Shaping a nanobody against an SMI1/KNR4 family protein

A threonine on a short, glutamate-rich helix sits at the heart of this site on an SMI1/KNR4 family protein from Capnocytophaga sputigena. The binder is a nanobody, and every structure and outcome described here is computed, not measured.

Target sequence: MNYLKKLQQSDEFEYCEGATAEEIQIVETSLGVLLPKAYVKFLNECGSCNFGDTYINGVYKEDGTLSYPVVELTKQLREELNVPDDFLVLNYEINEYLILYKVSKNRYSQRFKSI

Starting nanobody: QVQLQESGGGLVQAGGSLRLSCAASGSTGKINAMGWYRQAPGKQRELVAAISSSGITDYANSVKGRFTISRDNAANTVYLQMNSLKPEDTAVYYCNVLIRDSSGDGDFYWGQGTQVTVSS

Numbering runs sequentially along each chain, without an antibody scheme. The threonine is the target's Thr29. Every mutation is in the nanobody, and each mutant is built on and compared with the incumbent, the best design so far.

How does Gly35→Ser + Gly106→Tyr change affinity? Gly35 in CDR1 grazes the target's Thr29, and Gly106 in CDR3 grazes its Leu34.

Result: It probably lowers it sharply. No reliable binding position emerges. Either glycine may supply needed space or flexibility.

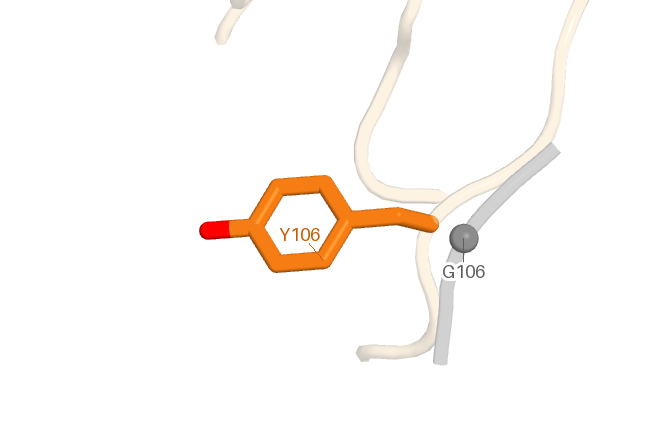
Gly106→Tyr laid onto the incumbent's pose, with the old side chain gray and the new orange; target residues, blue in close-ups, are too distant to appear. Here and below, any dashes link polar atoms that lie close in one sampled model; the discussion ignores those that don't recur across predictions.

Judge Ser52→Trp: does binding drop? Ser52 in CDR2 rests against the target's Glu22 and Ile26.

Result: Yes, predicted binding drops steeply. The mutant cannot be placed with confidence, perhaps because tryptophan is too bulky this close to the helix.

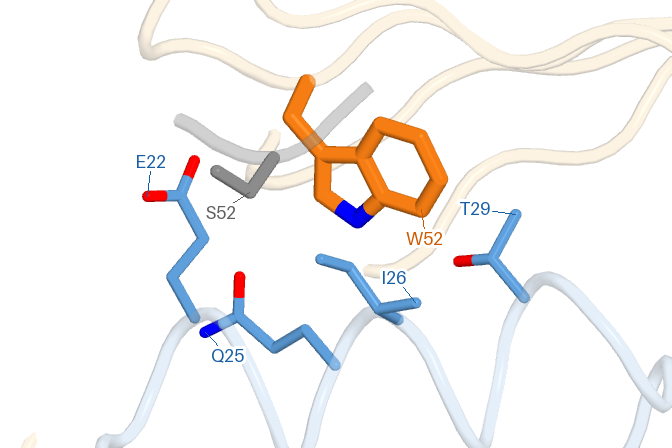
Ser52→Trp with target Glu22, Gln25, Ile26 and Thr29.

Does Ser52→Ile + Asp105→Ala help, hurt or make no difference? Ser52 meets the target's Glu22 and Ile26, while Asp105 in CDR3 has no lasting partner.

Result: It is predicted to hurt badly. The docking becomes uncertain. Crowding at position 52 is plausible, though the two mutations cannot be separated.

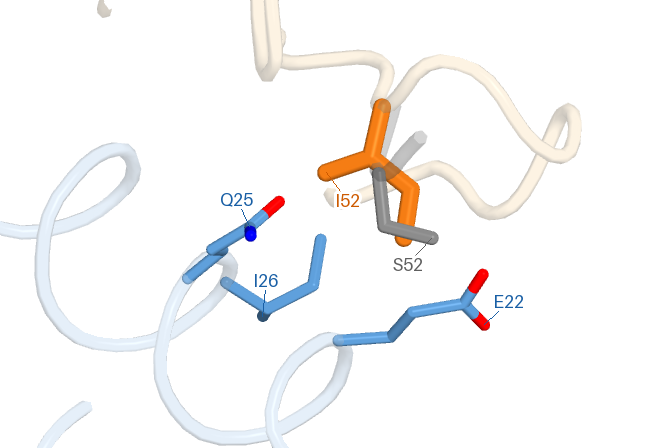
Ser52→Ile with target Glu22, Gln25 and Ile26.

How does Phe108→Gln change affinity? This CDR3 ring lies across the target's Glu28, Thr29, Gly32, Val33 and Leu34.

Result: It probably lowers it. No convincing complex is found. Flexible glutamine may be a poor substitute for a flat ring.

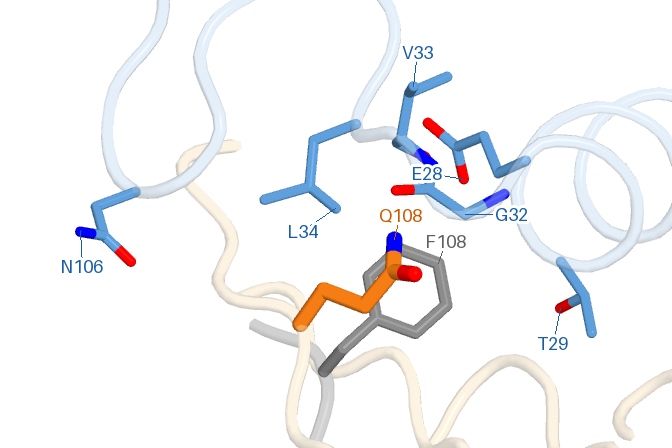
Phe108→Gln with target Glu28, Thr29 and Gly32 to Leu34.

Judge Leu98→Ala: does binding drop? Leu98 in CDR3 leans on the target's Glu28.

Result: Yes, predicted binding drops. The nanobody's placement is doubtful, possibly because alanine leaves a gap against the helix.

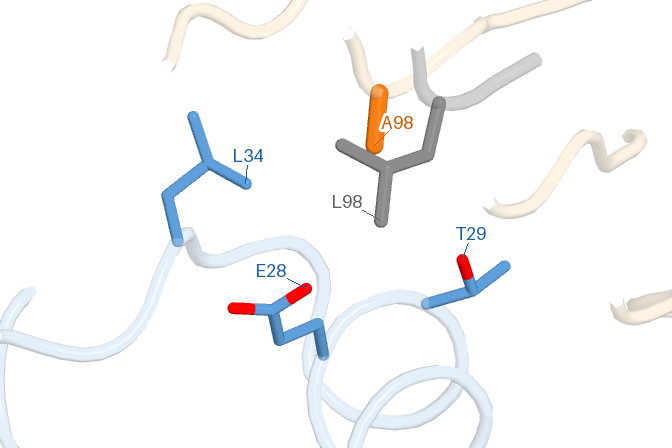
Leu98→Ala with target Glu28, Thr29 and Leu34.

Is Asp58→Glu helpful, harmful or neutral? Asp58 in CDR2 touches the target's Ile26 and hydrogen-bonds to its Ser30.

Result: About neutral in the prediction, so Asp58 stays. Glutamate keeps Ile26 and reaches the target's Tyr68 but loses the hydrogen bond, apparently an even trade.

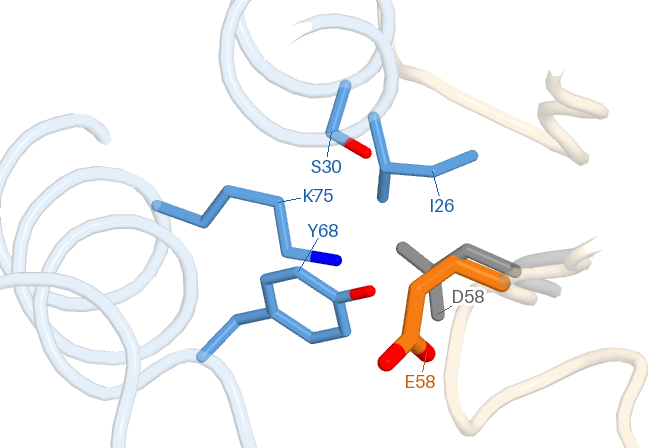
Asp58→Glu with target Ile26, Ser30, Tyr68 and Lys75.

How does Ser53→Gly + Asp105→Glu change affinity? The backbone of Ser53 in CDR2 hydrogen-bonds to the target's Gln25, and Asp105 has no steady contact.

Result: It probably raises it, and this mutant becomes the incumbent. Gly53 only skims the target's Glu22, which the nanobody's Ser54 no longer contacts. Glu105 reaches the target's Arg107, the nanobody's Asp101 forms a salt bridge to that arginine, and Leu98 gains the target's Gln25. The loops may settle better, but this pair alone cannot show which mutation matters.

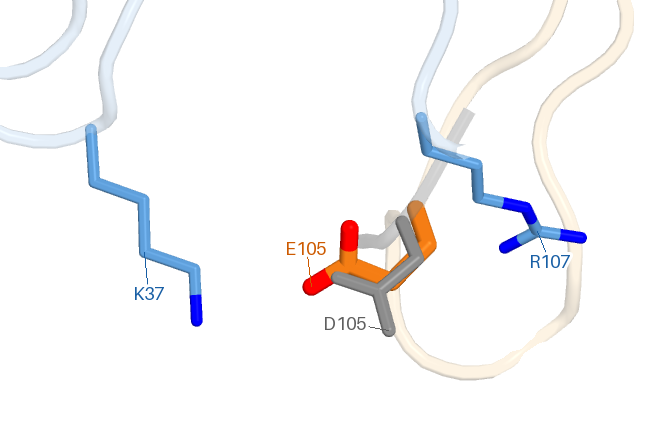
Asp105→Glu with target Lys37 and Arg107.

Judge Phe108→His: does binding drop? Phe108 covers the end of the target's helix and the following loop, Gly32 to Leu34.

Result: No, predicted binding climbs, and His108 is carried forward. Histidine gives up the target's Glu28 and Thr29 but keeps the loop and hydrogen-bonds to the Val33 backbone. The nanobody's Asp107 also settles against the target's Asn106. Given the glutamine result, the benefit seems to need both a ring and a polar group.

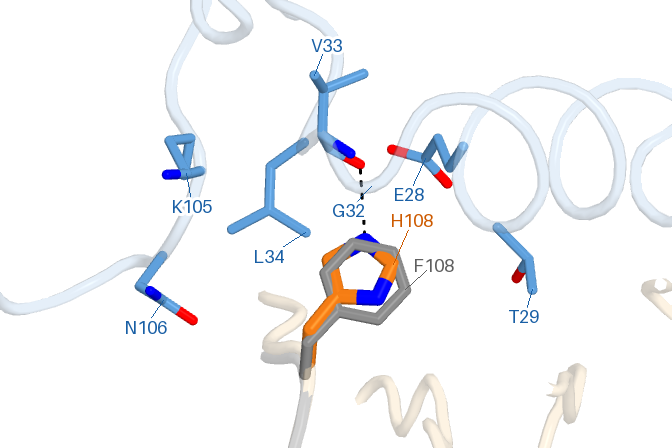
Phe108→His with target Glu28, Thr29, Gly32 to Leu34 and Asn106.

Does Ser52→Arg + Glu105→Asp help, hurt or make no difference? Ser52 now hydrogen-bonds to the target's Glu22 as well as touching it and Ile26, and Glu105 lies against the target's Arg107.

Result: It is predicted to hurt greatly. No dependable arrangement appears. Arginine could in principle pair with Glu22 but may not fit.

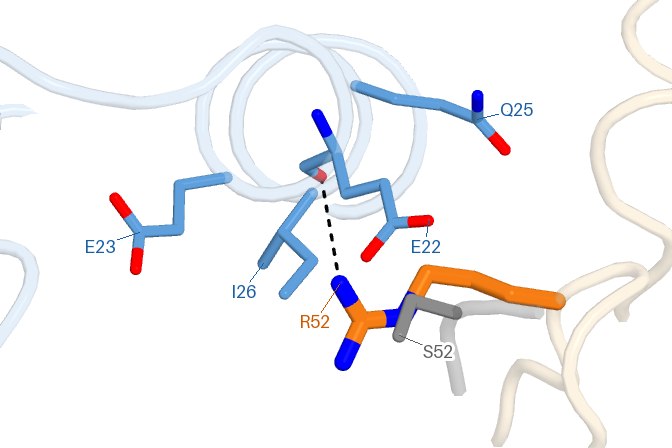
Ser52→Arg with target Glu22, Glu23, Gln25 and Ile26.

How does Glu105→Asp alone change affinity? Glu105 rests on the target's Arg107.

Result: It probably leaves it about unchanged, and Glu105 stays. Asp105 makes a backbone hydrogen bond with that arginine, while the nanobody's Asp107 loses one. Since either acid serves, Arg52 likely caused the previous loss, and Gly53 may account for the earlier paired gain.

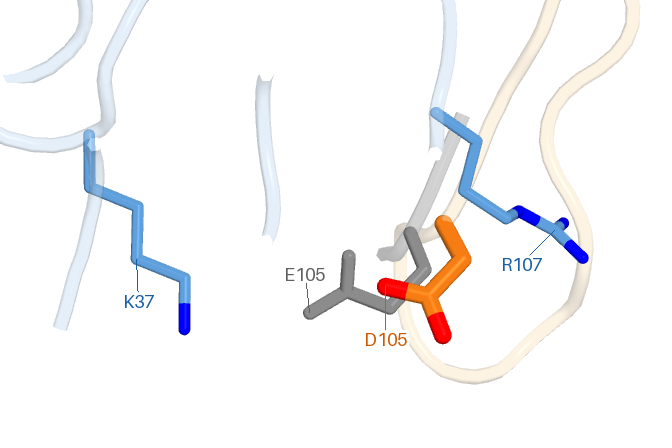
Glu105→Asp with target Lys37 and Arg107.

Judge Ser52→Ile + Gly106→Val: does binding drop? Ser52 engages the target's Glu22 and Ile26, and Gly106 brushes its Leu34 and Arg107.

Result: Yes, predicted binding falls a long way. The complex is poorly defined. Isoleucine cannot make serine's hydrogen bond, and valine may strain CDR3; either could be responsible.

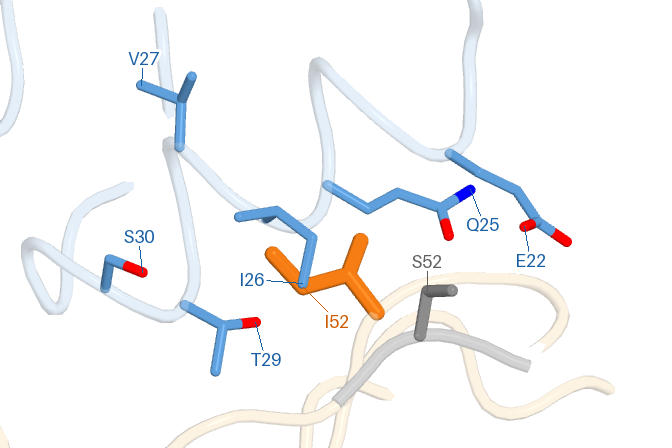
Ser52→Ile laid onto the incumbent's pose, with target Glu22, Gln25, Ile26 and Thr29.

Is Ala33→Ile helpful, harmful or neutral? Ala33 in CDR1 sits against the target's Gln25 and Thr29.

Result: Harmful, by prediction. Isoleucine adds the target's Ile26, and His108 regains Thr29. However, the nanobody's Ser52 and Ile56 lose Ile26, and its Tyr37 loses a hydrogen bond to the target's Ser30 backbone. The extra bulk seems to wedge neighbors off the helix.

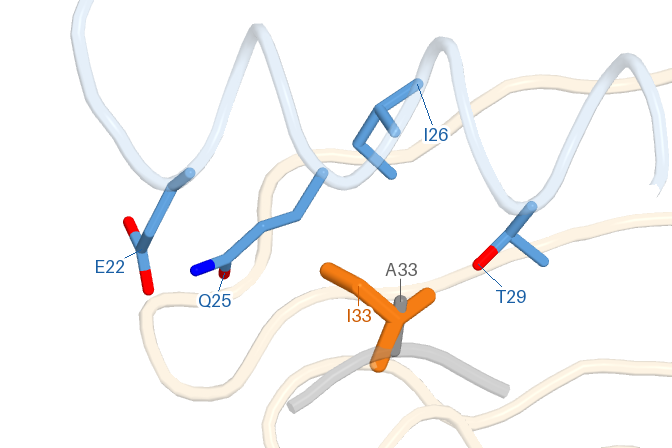
Ala33→Ile with target Glu22, Gln25, Ile26 and Thr29.

How does Ile51→Leu change affinity? Ile51 in CDR2 has only a glancing contact with the target's Ile26.

Result: It probably lowers it greatly. Leucine makes the same faint contact, and the nanobody's Asp107 slips off the target's Asn106. The contacts do not explain so large a loss.

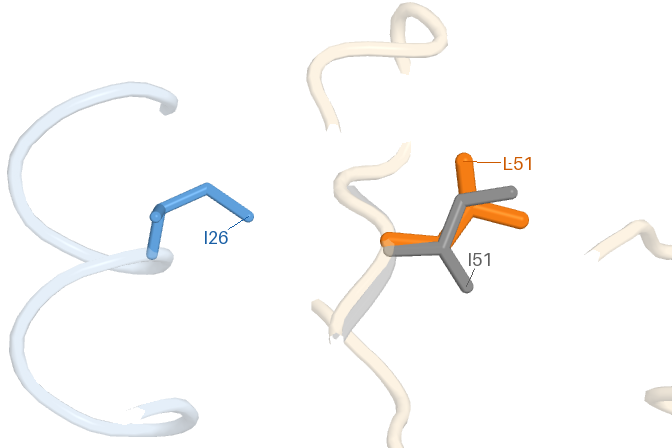
Ile51→Leu with target Ile26.

Judge Ile56→Ser: does binding drop? Ile56 in CDR2 presses on the target's Ile26.

Result: Yes, predicted binding drops. Serine hardly reaches Ile26. His108 gains a hydrogen bond to the target's Glu28 backbone, but CDR3 loses contacts with the target's Asn106 and Arg107, including the salt bridge. The hydrophobic pairing may steady the whole interface.

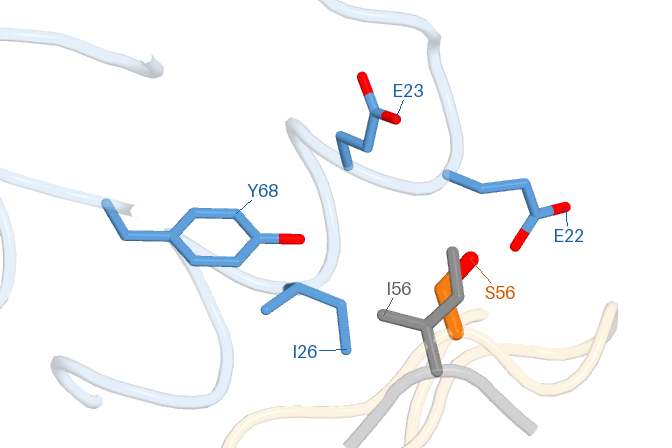
Ile56→Ser with target Glu22, Glu23, Ile26 and Tyr68.

Does Arg100→Tyr help, hurt or make no difference? Arg100 in CDR3 forms a salt bridge with the target's Glu28.

Result: It is predicted to help, and Tyr100 joins the incumbent. Tyrosine hydrogen-bonds to Glu28 and lies against the target's Gln25. That added surface may outweigh a charge pair, which water often weakens.

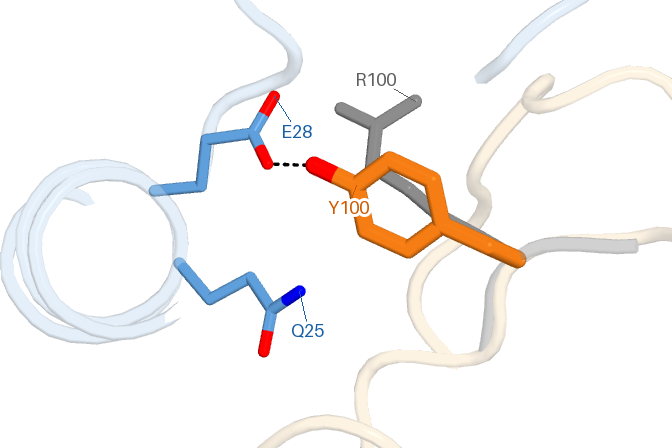
Arg100→Tyr with target Gln25 and Glu28.

How does Leu98→Lys change affinity? Leu98 now contacts the target's Gln25 and Glu28.

Result: It probably lowers it severely. No trustworthy binding mode remains. Together with the alanine result, this suggests a need for nonpolar bulk, despite the nearby acid.

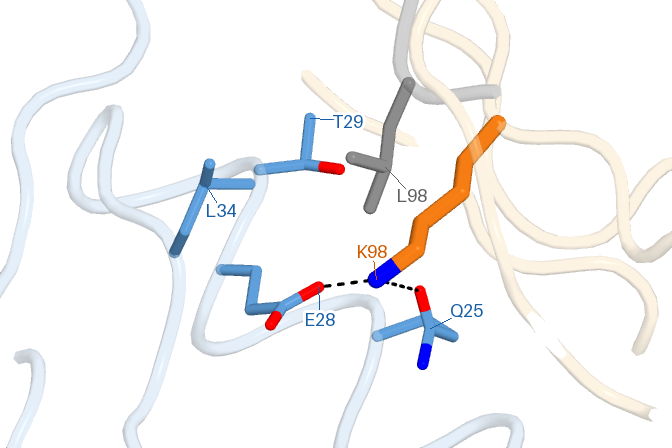
Leu98→Lys with target Gln25, Glu28, Thr29 and Leu34.

The best design carries Ser53→Gly + Arg100→Tyr + Asp105→Glu + Phe108→His. It is predicted to bind far better than the starting nanobody, with moderate confidence in the modelled interface.

Final nanobody: QVQLQESGGGLVQAGGSLRLSCAASGSTGKINAMGWYRQAPGKQRELVAAISGSGITDYANSVKGRFTISRDNAANTVYLQMNSLKPEDTAVYYCNVLIYDSSGEGDHYWGQGTQVTVSS

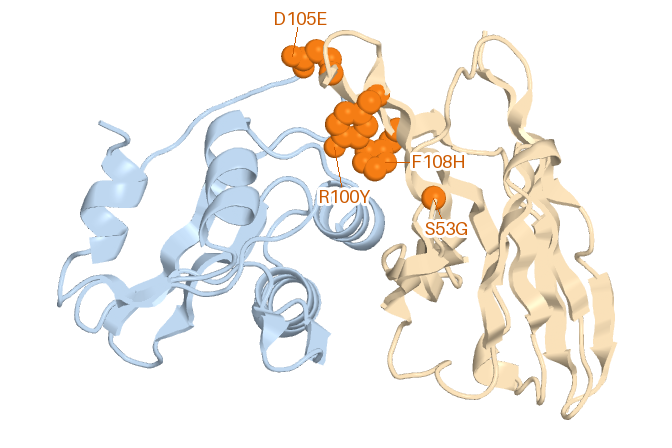
The final complex, with the target pale blue, the nanobody pale orange and the mutated side chains as orange spheres.

Along the target's helix, the predictions favor a close fit. Small Ala33 and Ser52 sit beside it, the serine hydrogen-bonding to the target's Glu22, while hydrophobic Ile56 covers the target's Ile26. Leu98 and Tyr100 meet the target's Gln25 and Glu28, where packing and a hydrogen bond fare better than positive charge. Framework Tyr37, never varied, bonds to the backbone around the target's Thr29.

At the target's Gly32 to Leu34 loop, the predictions favor a ring that can hydrogen-bond, as His108 does. Nanobody acids meet the surrounding basic residues, with Asp58 pairing with Lys75, Asp101 with Arg107 and Glu105 with Lys37; either acid serves at 58 and 105.

In the nanobody, the predictions argue against bulk at 33 or 52, shrinking 56 or 98, lysine at 98, glutamine at 108 and leucine at 51. Gly35 and Gly106 are safest kept, though they were changed only in pairs, and Gly53 is worth retaining.